# Reshaping a minibinder against a cyanobacterial transcription regulator

A phenylalanine juts from one helix of the target, an aromatic landmark in a site rich in glutamates. The target is a transcription regulator with a helix-turn-helix (HTH) domain from Cyanophyceae, possibly represented here by a single domain. The binder has 66 residues in three helices. Every structure and outcome below is computed, and none is measured.

Target sequence: MQNIARISGKMTLTINPESYGKLLSKYLPKVITNEAENERALSIAETLSNQSDLTPEEEQLLDLLVTLIEDFETKQYTFENNSTPLSRLHFLMEANNLRQSDLLDIFGSKGIASEVFNGKRQISKNHAVRLGARFNVDPALFLV

Starting binder: RLRVQALREIRKLRKGPGDPRVQAALDIAKDAYELLKKGKDDEEEEEDVETMMSQLSSFLKKLEKQ

In silico complex, binder last:
């Protein structure tokens, strides 16, 4: 069977049907309906993405797997988004191995810092700008 | 590569505890994934994504130690 992907004036990558069919038979990609299938798809995608050179067929399969995984993850997002400026601050502190005492220069006093971390005081725009600079992120993460 | 990594991190965070920090990390991971999906024609977005991925990796390492 001949590869008929010579399309003049259009595209570059031509998928060889026989090669792609072998990849499909080997990996058996499918719509993901549970966590085990999602893990399997992710593992295959990781294997492909770690290769130094991908064939056009492998690139196509990787894109397919990413699309299927994205579809599953979107359907799994059933929780209300409950993140808050404070929870984002706690995340960034944990990610950077920081304690409340490491941020006193930003908040100006132990009292103000304590009230922010206890949820009794909202993070101000001024504090958000300083926190954004400290964590190298958009200050909007710390604002309602 | 970063797209696949972001998807792995989203899965780990989604299956993690219902801790508010984990929920915030999940939101950040979804933002990073969407930027990576766009394929980035914006150098500023690329630097932001790299920063987000670094923060996510650090957080996941600490979470796994607990």
């Amino acid at each position: 069977m001949q590869n008929i992907a010579r399309i003049s004036g259009k595209m570059t990558l031509t998928i060889n049907p026989e090669s792609y069919g072998k990849l499909l038979s080997k990996y058996l990609p499918k719509v993901i309906t549970n966590e085990a299938e999602n893990e399997r798809a992710l593992s295959i995608a990781e294997t492909l993405s770690n290769q130094s050179d991908l064939t056009p067929e492998e690139e196509q399969l990787l894109d397919l797997l990413v699309t299927l995984i994205e579809d599953f993850e979107t359907k799994q997002y059933t929780f209300e988004n409950n993140s808050t400026p404070l929870s984002r601050l706690h995340f960034l502190m944990e990610a950077n191995n920081l304690r409340q005492s490491d941020l006193l220069d930003i908040f100006g006093s132990k009292g103000i810092a304590s009230e922010v971390f206890n949820g009794k005081r909202q993070i101000s725009k001024n504090h958000a700008v300083r926190l954004g600079a400290r964590f190298n992120v958009d200050p909007a993460l710390f604002l309602v | 590569r970063l797209r696949v990594q972001a998807l792995r991190e989203i899965r780990k965070l989604r299956k993690g505890p219902g801790d508010p920090r984990v929920q915030a990390a999940l939101d950040i991971a979804k933002d990073a994934y969407e930027l990576l999906k766009k394929g980035k024609d914006d150098e500023e977005e690329e630097e932001d994504v790299e920063t987000m991925m670094s923060q996510l990796s650090s957080f996941l390492k600490k979470l796994e130690k607990q």

Binder helix 1 lies along the target's acidic face, while helices 2 and 3 meet at the phenylalanine, F91. Swaps always name binder residues. Each variant is built from, and compared with, the best design so far, called the incumbent.

## Q23H

Binder Q23, in helix 2, only grazes target Y77, N82 and S83. For the Q23H variant, the predicted strength of binding persists, and the starting design remains the incumbent. Histidine rests against target N82, a contact that apparently adds little.

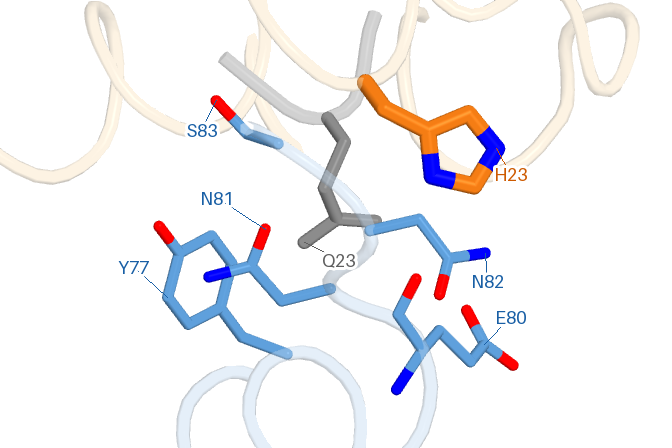
Q23H near target Y77, E80, N81, N82 and S83, with the old side chain gray, the new one orange and target residues blue. Dashes in these pictures mark polar contacts in a single prediction; the discussion ignores those that don't recur across predictions.

## F59M

Binder F59, in helix 3, lies against target F91 and E94. The F59M complex is predicted to bind about as tightly as the incumbent, so the swap is not kept. Methionine reaches the same partners, suggesting that an aromatic ring is optional here.

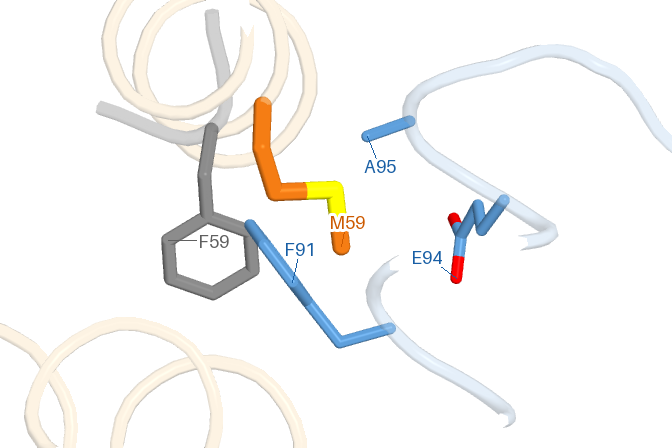
F59M beside target F91, E94 and A95.

## K37H

Binder K37, in helix 2, forms a salt bridge with target E70. Under K37H, the interface is expected to become neither stronger nor weaker, and lysine stays. Histidine hardly reaches E70, but binder R3 picks up that glutamate and may compensate.

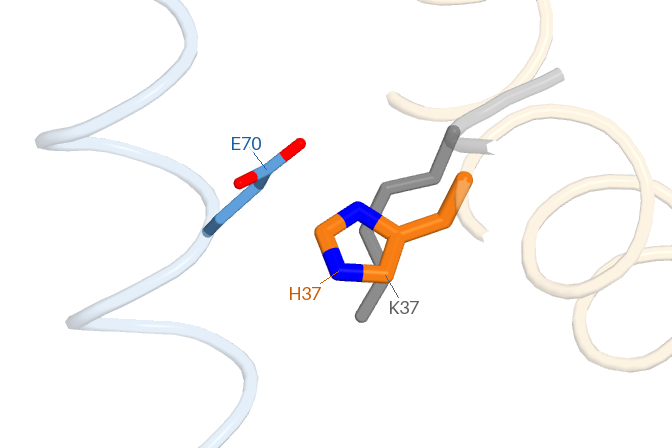
K37H beside target E70, with the old binder laid onto the new pose.

## R21M + L35R + Q55K

In helix 2, binder R21 touches target H90 and pairs with E94, while binder L35 has no lasting partner. Q55, in helix 3, contacts target F91, L92 and the F135 backbone. Following these swaps, the complex shows greatly improved predicted binding, and the variant becomes the incumbent.

M21 covers target H90 and F91, R35 hydrogen-bonds to the target's N136 backbone, and K55 lies on target A95 and bonds to N96. Nonpolar cover for F91 and new polar links may both help, though no swap can be credited alone.

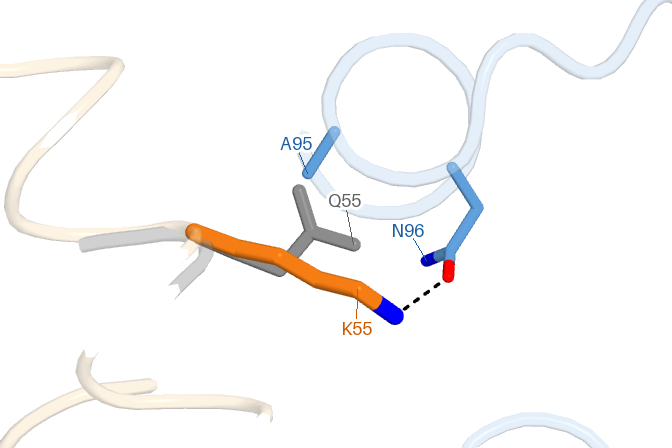
Q55K beside target A95 and N96, with the old binder laid onto the new pose.

## R11M + R14L + A24L

In helix 1, binder R11 forms salt bridges with target E35 and E39, as R14 does with target E35 and E73. A24, in helix 2, sits against target S87 and R88. For this variant, predicted binding strength shrinks sharply, and the incumbent stands. No reliable bound arrangement emerges. Removing positive charges opposite the glutamates is a plausible cause, although leucine could also crowd position 24.

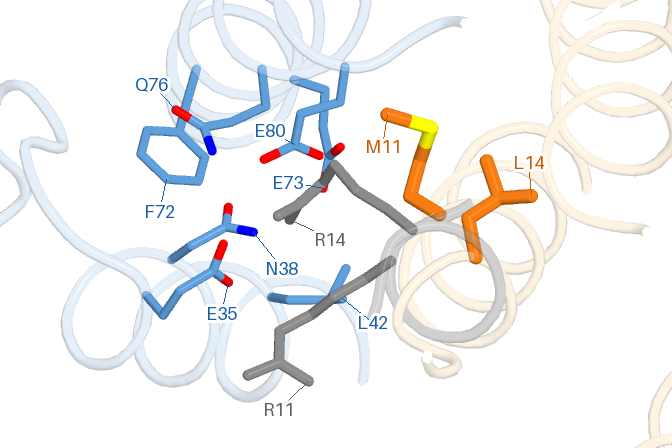
R11M + R14L laid onto the earlier pose, near target E35, N38, L42, F72, E73, Q76 and E80.

## M52R

Binder M52, in helix 3, leans on target L92. The M52R complex is predicted to bind less tightly than the incumbent. Arginine turns to target V137, and giving up the hydrophobic contact with L92 probably costs more than this gains.

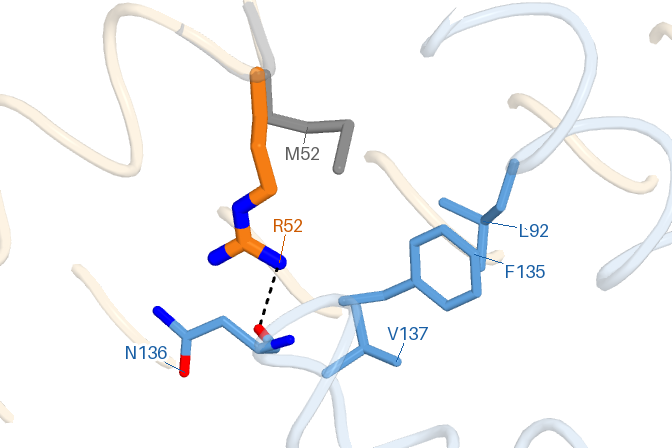
M52R among target L92, F135, N136 and V137.

## D27T + R35L + V49F

Binder D27, in helix 2, pairs with target R88 and hydrogen-bonds to Y77, N81 and S83. R35 holds the target's N136 backbone, and binder V49, in helix 3, has no stable contact. Under these swaps, the interface is expected to become weaker. Threonine keeps the hydrogen bonds but not the salt bridge, and neither L35 nor F49 engages the target. The losses at positions 27 and 35 could each contribute.

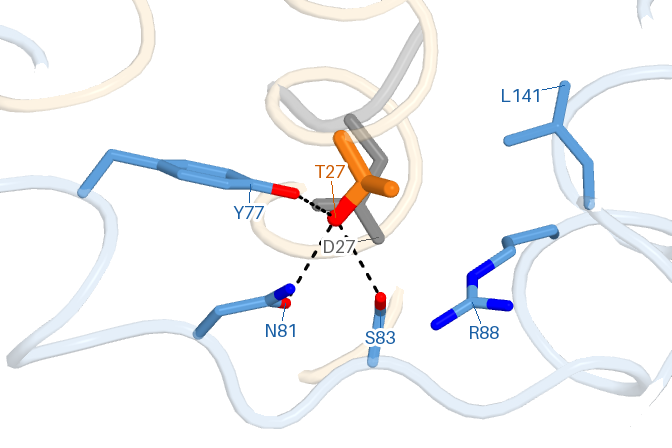
D27T among target Y77, N81, S83, R88 and L141.

## L7R

Binder L7, in helix 1, nestles against target V66 and I69. Following L7R, the modelled complex shows severely impaired binding. Arginine touches target I69 and E70 and gains a salt bridge with E73, yet leaves V66. Even on an acidic face, this hydrophobic patch seems to need a nonpolar partner.

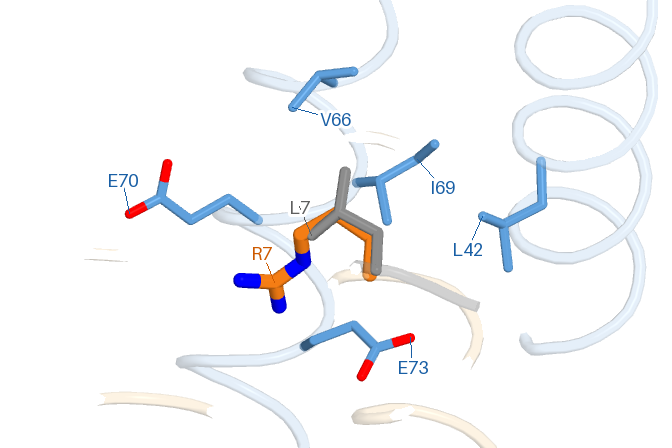
L7R near target L42, V66, I69, E70 and E73.

## R8H + R14H + D31F

Binder R8, in helix 1, pairs with target E39 and E46, and R14 with target E35 and E73. D31, in helix 2, touches target V137 and L141 and bonds to the D138 backbone. For this variant, computed binding strength falls steeply, and the binder cannot be placed with confidence. Histidine, short and mostly neutral, probably substitutes poorly for arginine, and a phenylalanine side chain cannot make aspartate's hydrogen bond.

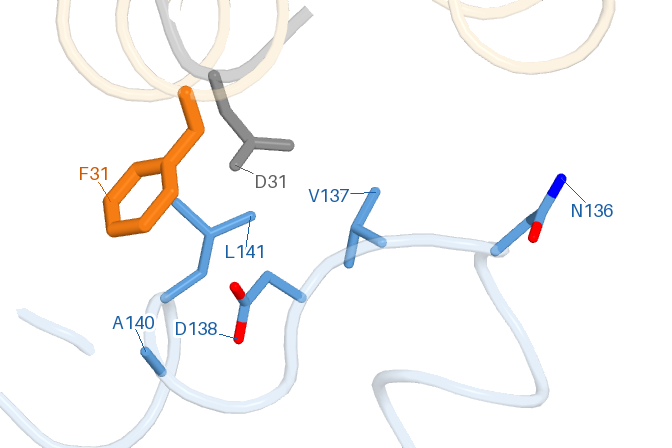
D31F near target N136, V137, D138, A140 and L141.

## R8Q + P20A + K55S

Binder R8 spans target E39 and E46, loop residue P20 skims target N82, S83 and S87, and K55 engages target A95 and N96. This complex is predicted to bind far less tightly than the incumbent. Q8 hydrogen-bonds to target E46 but forms no salt bridges, A20 stays peripheral, and S55 scarcely reaches its partners. Binder R11 also releases target E35. Lost charge and lost reach are both likely factors.

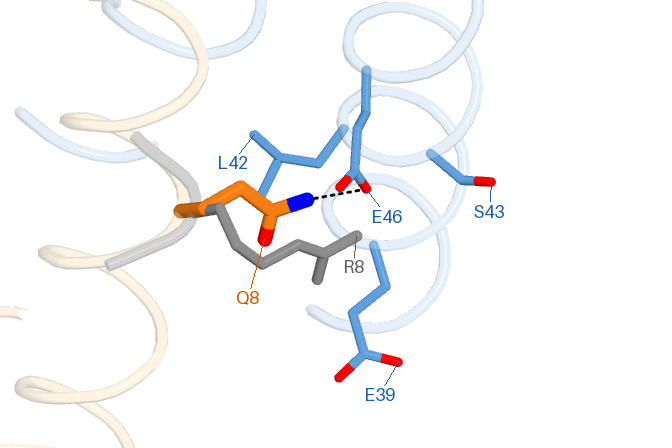
R8Q beside target E39, L42, S43 and E46.

## R3E

In the incumbent, binder R3 in helix 1 forms a salt bridge with target E70. Under R3E, the interface is expected to become much stronger, and this variant takes over as incumbent.

E3 itself has no steady partner. Instead, binder R1 now pairs with target D63, rests on L62 and bonds through its own backbone to S49. The charge reversal may let the binder's N terminus settle differently, but the contacts do not fully explain so large a gain.

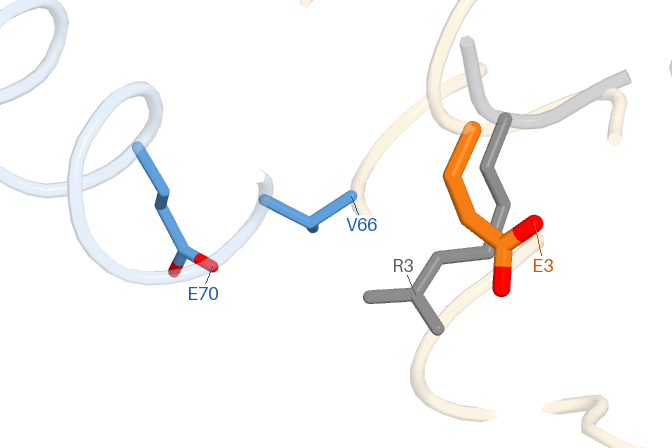
R3E near target V66 and E70.

## R1E + L7A + D19F

Binder R1 holds target S49, L62 and D63, L7 covers target V66 and I69, and loop residue D19 brushes target N82. Following these swaps, predicted binding is badly impaired, with no dependable pose. Glutamate may be repelled by target D63, and alanine is probably too small to cover the hydrophobic patch.

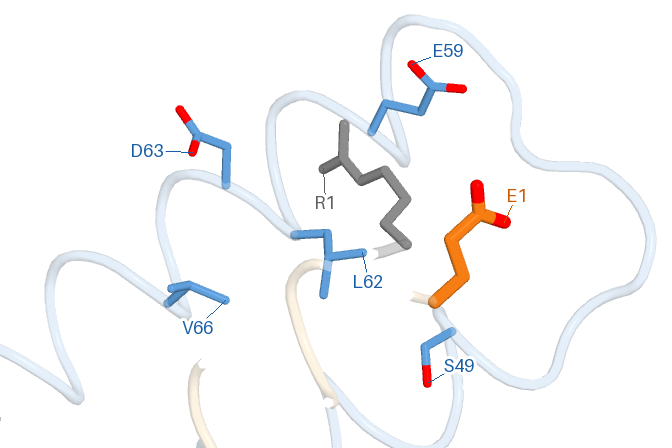
R1E near target S49, E59, L62, D63 and V66.

## R8I + K30A + Y33H

Binder R8 pairs with target E39 and E46. In helix 2, K30 lies on target Y77 and Y33 hydrogen-bonds to target E70. For this variant, predicted binding strength shrinks greatly. I8 merely touches target E46 and A30 loses contact, while H33 preserves the bond to target E70. Binder R1 also leaves target L62 and D63. The missing charge at position 8 is again a suspect.

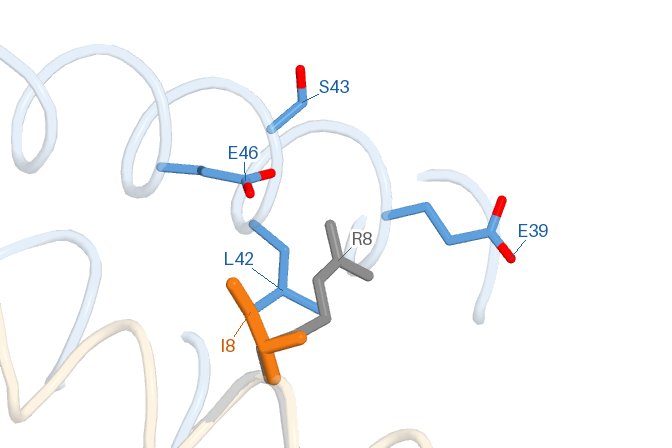
R8I beside target E39, L42, S43 and E46.

## R8E + M21F + A25G

Binder R8 bridges its glutamates, M21 covers target H90 and F91, and A25 in helix 2 also meets F91. The resulting complex is predicted to bind much less tightly than the incumbent. E8 faces the like charge of target E46, F21 adds contact with target E94, and G25 nearly loses F91. Repulsion and a helix-loosening glycine could outweigh anything the new ring offers.

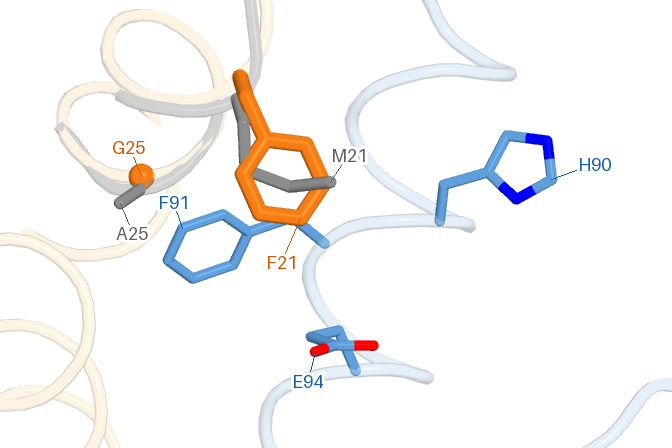
M21F + A25G beside target H90, F91 and E94.

## D27E + L56N + F59I

Binder D27 links target N81, S83 and R88, while L56 and F59 in helix 3 press on target F91. Under these swaps, the interface is expected to become far weaker. E27 still touches R88 but loses the salt bridge and hydrogen bonds, suggesting that length matters as well as charge. N56 puts a polar amide against F91, probably a poor match, and I59 contacts target F91, E94 and A95.

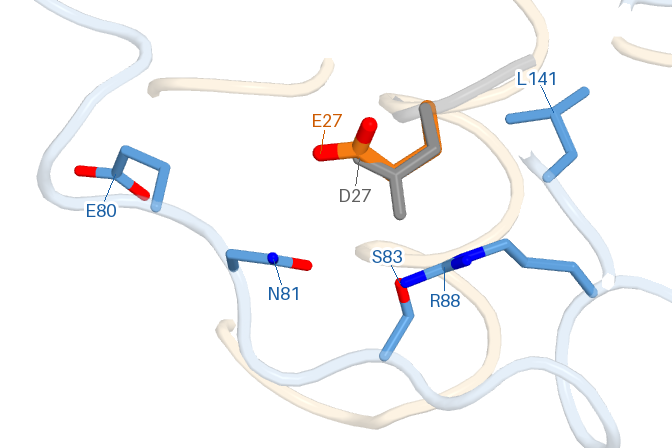
D27E among target E80, N81, S83, R88 and L141.

## M52E

Binder M52 still rests on target L92. Following M52E, the modelled complex shows impaired binding. Glutamate leaves L92 and only skirts target N136 and V137. Since either charge fares worse here, methionine's nonpolar character is probably what counts.

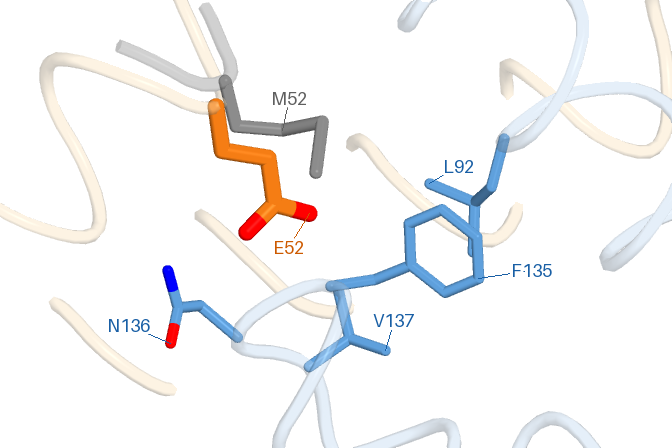
M52E among target L92, F135, N136 and V137.

## Q23H + Y33R + R35Y

Along helix 2, binder Q23 touches target N82 and S83, Y33 bonds to target E70, and R35 to the target's N136 backbone. For this variant, predicted binding strength drops heavily, and its placement is uncertain. Q23H alone is neutral in the starting design, which points toward the other swaps, although the background has since changed.

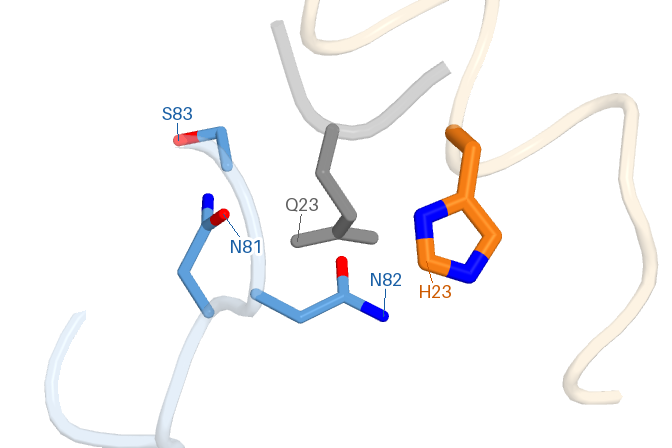
Q23H laid onto the earlier pose, near target N81, N82 and S83.

## R1N + A24P + D48Q

Binder R1 contacts target S49, L62 and D63, A24 meets target S87 and R88, and D48 in helix 3 touches target N136. This complex is predicted to bind more tightly than the incumbent, and the variant replaces it.

P24 extends its contacts to target S83 and F91, and Q48 hydrogen-bonds to target N136, while N1 almost disengages. Proline is probably tolerated because it sits early in helix 2. The gains appear to outweigh the N-terminal losses, but each swap's share is unknown.

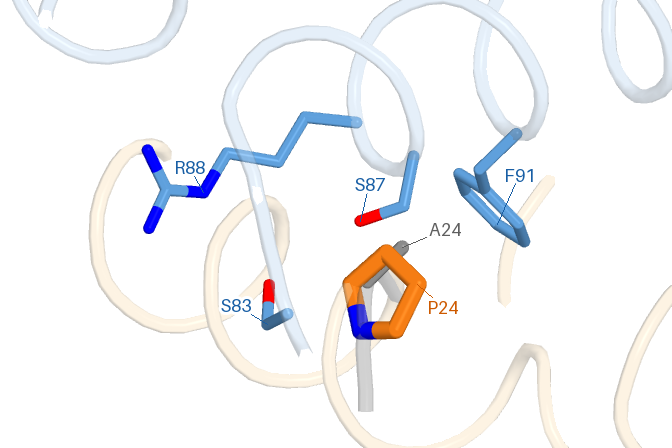
A24P among target S83, S87, R88 and F91.

## A6G + D19I + Q23H

Binder A6 in helix 1 and D19 in the loop have no lasting partners, while Q23 rests on target S83. Under these swaps, the interface is expected to become much weaker, so the incumbent stays. G6 and I19 remain unengaged, H23 makes only glancing contacts, and binder R35 loses target N136 and V137. Contacts explain this only partly; glycine may destabilize the helix, or isoleucine may alter the loop.

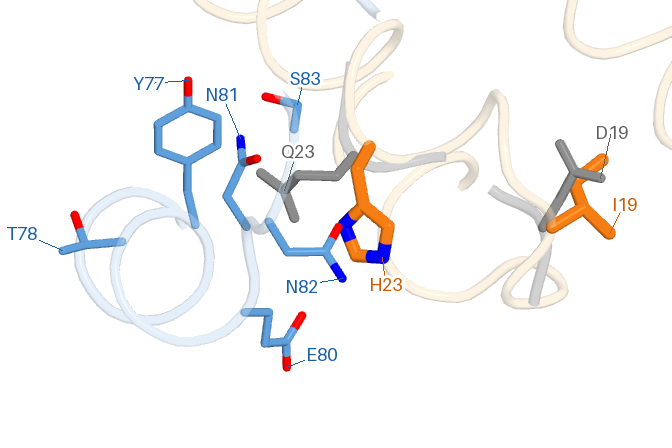
Q23H + D19I near target Y77, T78, E80, N81, N82 and S83.

## The resulting design

The best design carries R1N + R3E + R21M + A24P + L35R + D48Q + Q55K. It is predicted to bind far better than the start, with a confidently modelled interface.

Final binder: NLEVQALREIRKLRKGPGDPMVQPALDIAKDAYERLKKGKDDEEEEEQVETMMSKLSSFLKKLEKQ

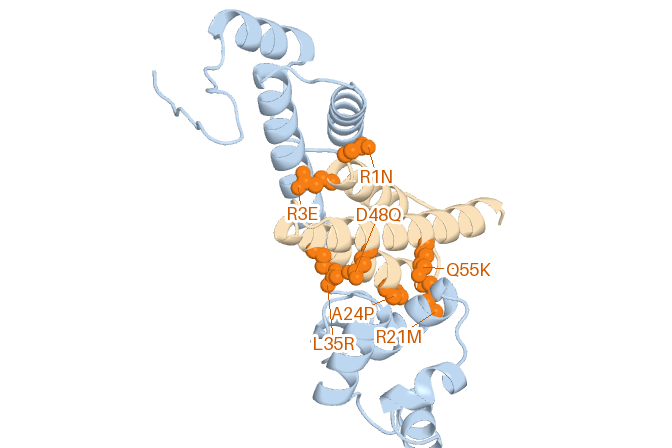
The final complex, with the target pale blue, the binder pale orange and side chains that differ from the start as orange spheres.

## What this target wants

On binder helix 1, the predictions favor arginines at 8, 11 and 14, facing target E35, E39, E46 and E73. Every variant that removes one fares far worse, though always alongside other swaps. Positive charge does not suit every position, however: 7 favors leucine against target V66 and I69, and 3 favors glutamate over arginine.

Around target F91 and L92, the favored design places nonpolar side chains at binder positions 21, 24, 25, 28, 52, 56 and 59. Polar contacts border this cluster: binder D27 meets target Y77, S83 and R88, binder D31 the target's D138 backbone, binder R35 and Q48 target N136, and binder K55 target N96.

The clearest things to avoid are arginine at 7 and either charge at 52. More tentatively, the predictions argue against replacing aspartate at 27, putting a polar group at 56, or introducing glycine into the helices.